User: The target is an XRE family transcriptional regulator.

Target sequence: MLNQALKLTRQFHRMSQAALAEKLSISKSYLSELESGKKIPTIDILERYSATFKVPTSSFLIFSENIATGETAFKPAKKALRIMEWIAESADEEN

Starting binder: SPANAPLDFVVAPTESLIEGKSQKSKEKIVQRVIDKADIVFKGEDDFLQEILESFKRKLLELLQ

Here is the predicted structure of the unmutated complex.
């Protein structure tokens, strides 16, 4: 889930992977692996996302599989990602 | 509440999306998010419906 939250956050702000990788001072390849779930971001990387998008680091951690073990937050987290995915798609259509 | 936190995460992206737009455009965007959230929460229990209603209130506050 964290990988999807990272990808959708980038898409909401209409940024390419290349542009975001530059702002985060990481390679485009590494960013692609974060968004696909091949790699898990360090806390330092999440702090860079937080500074870039003005979202608390704890907000990203809600979508971590290691933290989402509580059933109370699991359904709302999945629904939040569905809504975010739809918003990202609709933003592209609006232009 | 911990159960509300995931939907609070959607509020900030929505606020960023409407920034700098006309009031009419903001209202359309927010209403589309609300409509989608209604679909996503359709058929859920009272606990999740309360989460949905809290989320809608926060989205509508962005228009003020």

Expert: Every structure and binding outcome discussed here is a computational prediction, not a measurement.

User: What does P13L+K36A do to the starting binder?

Expert: It is predicted to bind far better and becomes the parent, the design that further substitutions build on. In helix 1, Pro13 touches only target Phe12, whereas Leu13 also reaches Thr9, His13 and Met84. In helix 2, Ala36 keeps the contact with target Trp86, adds Ile87 and removes a positive charge near Arg82. Fuller packing and less repulsion may both contribute.

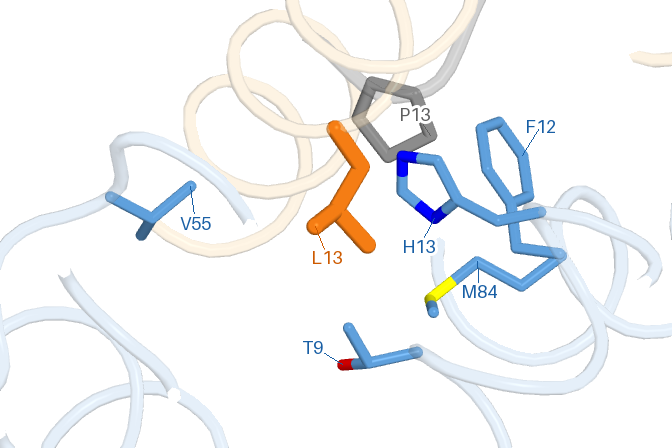
P13L beside target Thr9, Phe12, His13 and Met84, with the old side chain gray, the new one orange and target residues blue. The close-ups each come from a single predicted structure, whose polar contacts are dashed; the discussion ignores those that don't recur across predictions.

User: What about V10S+F41Y?

Expert: This pair is predicted to be strongly deleterious. In the parent, Val10 lies against target Phe12, Ala80 and Met84, and binder Phe41 against target Lys79. The candidate cannot be placed reliably, so it is only an inference that serine suits that nonpolar patch poorly.

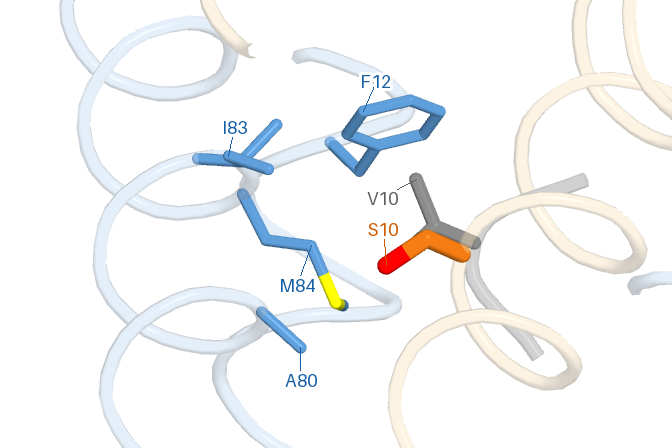
V10S with target Phe12, Ala80, Ile83 and Met84.

User: And P6V+L17V?

Expert: The candidate is predicted to bind much worse. Val6 gains target Ala80 but loses proline's contacts with Phe74 and Pro76. Val17 still meets target Phe12 and His13, though without the backbone hydrogen bond to His13. Either substitution could be responsible.

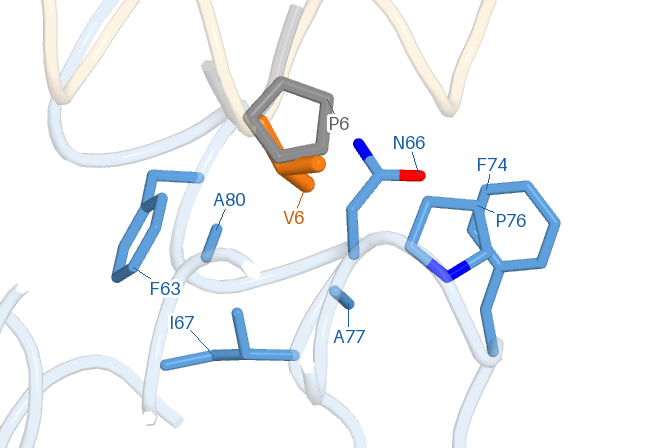
P6V with target Phe63, Asn66, Phe74, Pro76 and Ala80.

User: How does V10M+L17I fare?

Expert: It too is predicted to bind far worse. Met10 adds target Ile83, but binder Phe9 and Leu13 both lose target Met84, suggesting that the longer side chain crowds its neighbors. Ile17 retains leucine's packing partners while losing the backbone hydrogen bond to target His13.

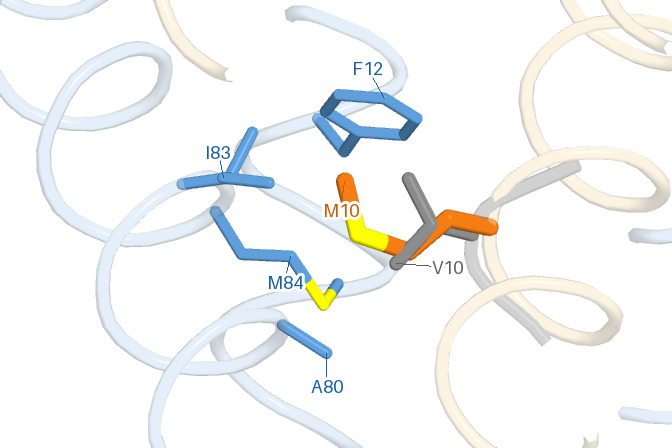
V10M among target Phe12, Ala80, Ile83 and Met84.

User: What happens with F9I+L17F?

Expert: These substitutions are predicted to be deleterious. Phe9 spans target Val55, Ser59, Phe60, Phe63 and Met84, while Ile9 reaches just Ser59 and Phe63, probably underfilling this largely hydrophobic pocket. Phe17 also trades target Phe12 for Arg14.

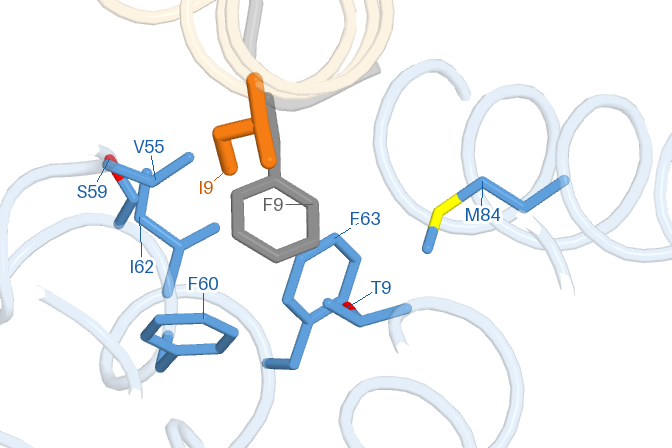
F9I with target Val55, Ser59, Phe60, Phe63 and Met84.

User: What about R32A+E61A?

Expert: The pair is predicted to be neutral, so the parent stays. Ala32 gives up arginine's hydrogen bond to target Ser90 and salt bridge to Glu94, but also removes a like charge near Arg14, so the effects may cancel. Binder position 61 makes no lasting contact with either side chain.

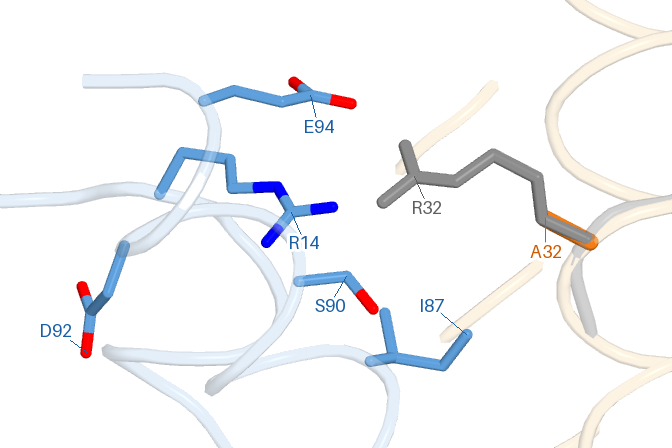
R32A near target Arg14, Ile87, Ser90 and Glu94.

User: And A12L+F47K?

Expert: This candidate is predicted to bind better and becomes the new parent. Ala12 only grazes target Val55, whereas Leu12 rests against it, plausibly extending the hydrophobic face of helix 1. Neither Phe47 nor Lys47 steadily touches the target, though an indirect contribution is possible. The backbone hydrogen bonds from binder Leu13 and Leu17 to target His13 disappear, so they seem dispensable.

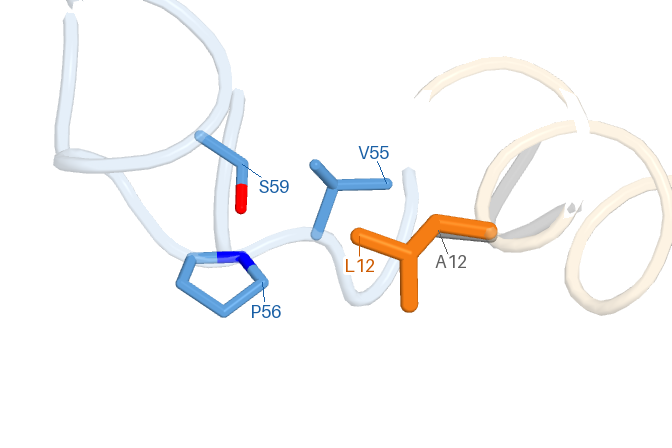
A12L beside target Val55, Pro56 and Ser59.

User: What does L13P+A36K do?

Expert: Restoring these starting residues is predicted to be highly deleterious. Pro13 keeps target Phe12 but loses Thr9, His13 and Met84, and the binder shifts position. Lys36 touches target Trp86, as alanine does. The contacts point toward position 13, where proline may also strain the helix, but the two effects are not separated.

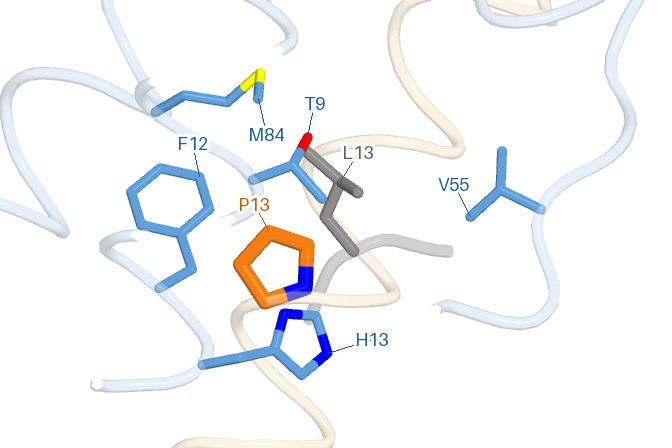
L13P with target Thr9, Phe12, His13 and Met84.

User: How about L13F+L48F?

Expert: It is predicted to bind far worse. The parent's Leu13 fits among target Thr9, Phe12, His13 and Met84, and its Leu48, in helix 3, leans on target Lys75 and Pro76. Aromatic rings may be too bulky at either site, but no dependable bound arrangement emerges to show this.

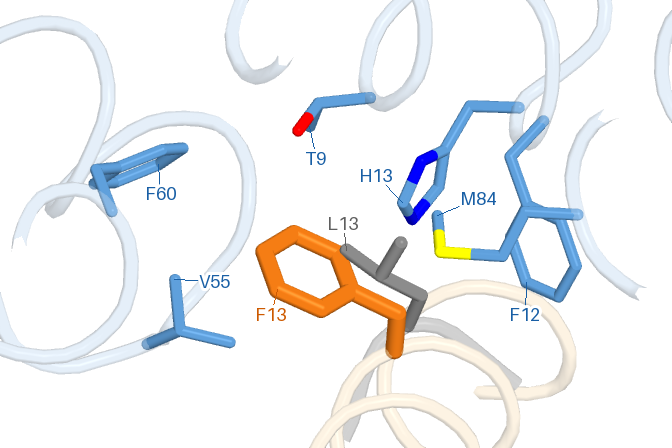
L13F among target Thr9, Phe12, His13, Phe60 and Met84.

User: What is the effect of P6L+L7V?

Expert: The effect is predicted to be strongly deleterious. Leu6 picks up target Ile62 but lets go of Phe74 and Pro76. Leu7 reaches target Pro76 and Ala80, whereas the shorter Val7 holds no stable contact. Together they appear to loosen the start of helix 1.

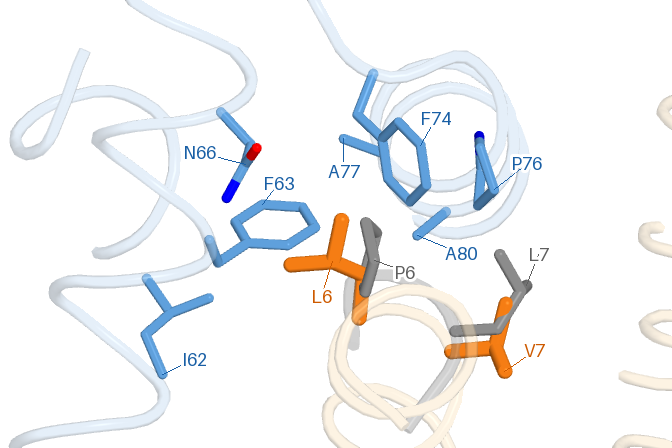
P6L+L7V with target Ile62, Phe74, Pro76 and Ala80.

User: And L7R+L17D?

Expert: This candidate is predicted to bind much worse. Charged residues replace leucines that cover target Pro76 and Ala80 at one end of helix 1, and target Phe12 and His13 at the other. Burying charge there is probably costly, although the modelled complex is too uncertain to give new contacts.

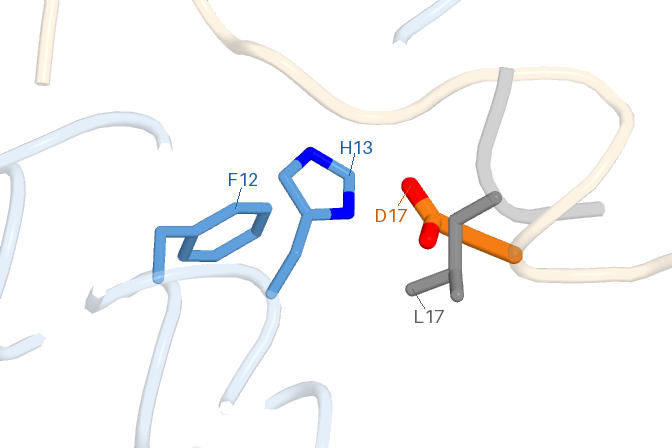
L17D beside target Phe12 and His13.

User: What about A36N+L48W?

Expert: Together they are predicted to be highly deleterious. Asn36 preserves the contact with target Trp86, and Trp48 adds target Lys79 to Lys75 and Pro76, while binder Leu7 loses target Pro76. These modest changes do not explain so large a drop.

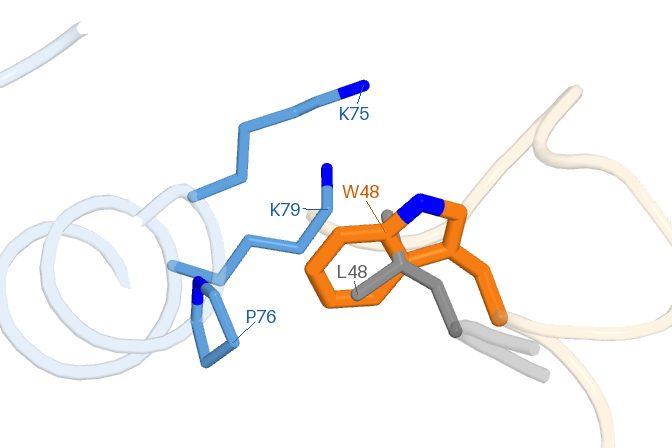
L48W with target Lys75, Pro76 and Lys79.

User: How does L17R+L48A compare with the parent?

Expert: It is predicted to bind far worse. Arg17 keeps target Phe12 and His13 and adds hydrogen bonds, but brings its positive charge near target Arg14. Ala48 loses leucine's packing against target Lys75 and Pro76, and binder Glu44 loses its salt bridge to that lysine. Repulsion and lost packing may outweigh the new bonds.

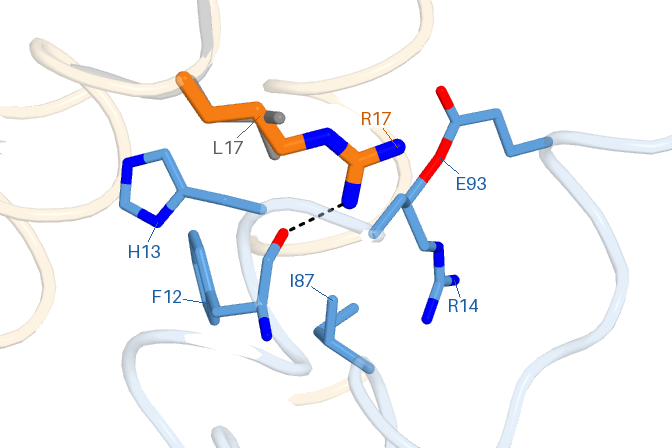
L17R near target Phe12, His13 and Arg14.

User: What happens with P6A+K28R?

Expert: The pair is predicted to be strongly deleterious. Ala6 retains target Phe63 and Ala77 but not Asn66, Phe74 or Pro76. Lys28 merely brushes the target's C-terminal tail, and Arg28 has no consistent partner, so losing the proline ring seems the likelier cause.

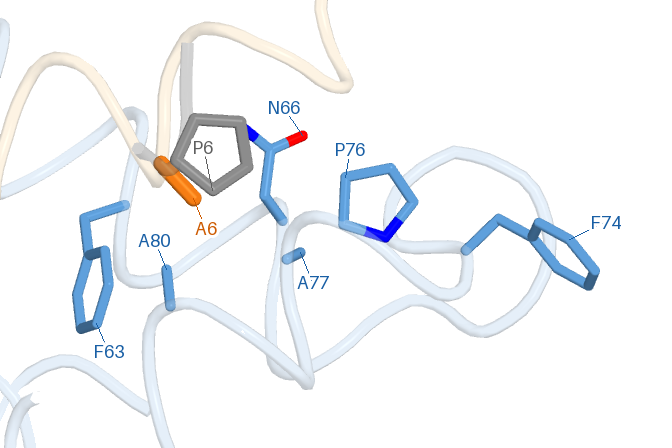
P6A with target Phe63, Asn66, Phe74, Pro76 and Ala77.

User: And F9N+E19R?

Expert: The candidate is predicted to bind much worse. Asn9 forms hydrogen bonds with target Ser59 but abandons the hydrophobic residues around the phenylalanine ring. In the binder's loop, Arg19 still touches target Lys54 but cannot replace the salt bridge made by Glu19. Both losses plausibly matter.

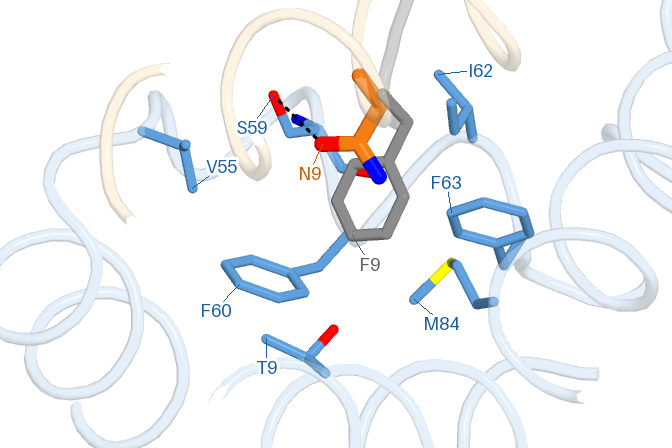
F9N among target Val55, Ser59, Phe60, Phe63 and Met84.

User: What does P6F+L17S do?

Expert: It is predicted to be highly deleterious. Phe6 reaches target Ile67, Ala80 and Leu81 while leaving Asn66, Pro76 and Ala77, and Ser17 loses target His13. The binder moves, perhaps to accommodate the ring, and its Leu7 comes away from target Pro76 and Ala80.

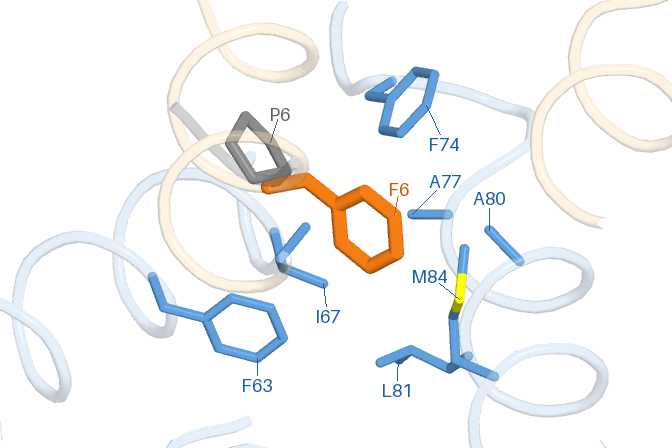
P6F with target Phe63, Ile67, Phe74, Ala80 and Leu81.

User: How about L13R+F41Y?

Expert: This candidate is predicted to bind far worse. Arg13 puts a charge where leucine meets target Phe12 and Met84, and Tyr41 adds a hydroxyl to the ring beside target Lys79. No trustworthy placement results. That also holds for the other candidate containing F41Y, so arginine cannot take sole blame.

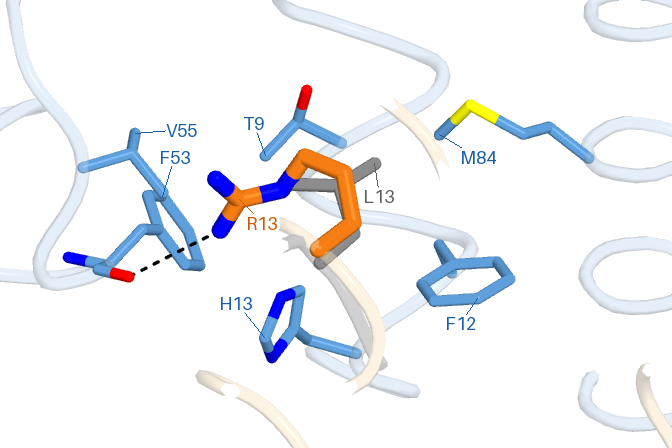
L13R among target Thr9, Phe12, His13 and Met84.

User: Which design is best overall?

Expert: The parent carrying A12L+P13L+K36A+F47K, which has a confidently modelled interface and is predicted to bind far better than the starting binder.

Final sequence: SPANAPLDFVVLLTESLIEGKSQKSKEKIVQRVIDAADIVFKGEDDKLQEILESFKRKLLELLQ

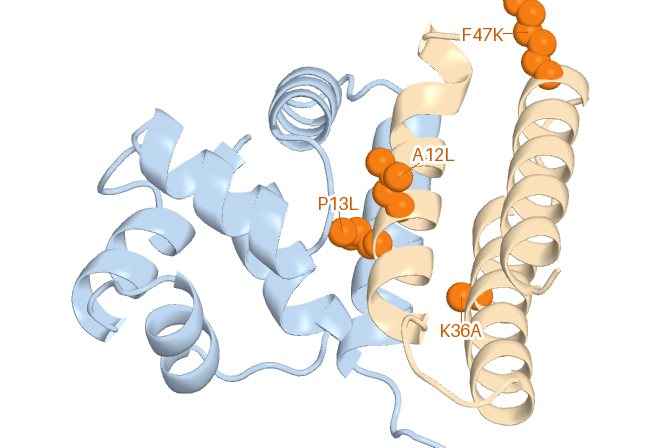
The whole final complex, with the target pale blue, the binder pale orange and side chains that differ from the start as orange spheres.

User: What does this target want from a binder?

Expert: The predictions favor a closely fitted hydrophobic face on helix 1, though the substitutions come in pairs, so each position's preference is an inference. On that face, Pro6 and Leu7 cover the target around Pro76, an aromatic Phe9 fills the pocket by target Phe60 and Phe63, and a compact Val10 sits by target Ala80 and Met84. Leu12 reaches target Val55, while Leu13 and Leu17 cover target Phe12 and His13.

Elsewhere they favor a small, uncharged Ala36 beside target Trp86 and a medium-sized Leu48 against target Lys75 and Pro76. Binder Val40 and Phe41 rest against target Lys79, and the acidic Glu19 and Glu44 pair with target lysines.

The predictions argue against polar or charged residues on the hydrophobic face, proline at binder position 13, and positive charges near target Arg14, Lys54 or Arg82. Hydrophobicity alone does not seem sufficient: every candidate replacing binder Pro6, Val10, Leu17 or Leu48 is predicted to bind worse, even when the replacement is nonpolar.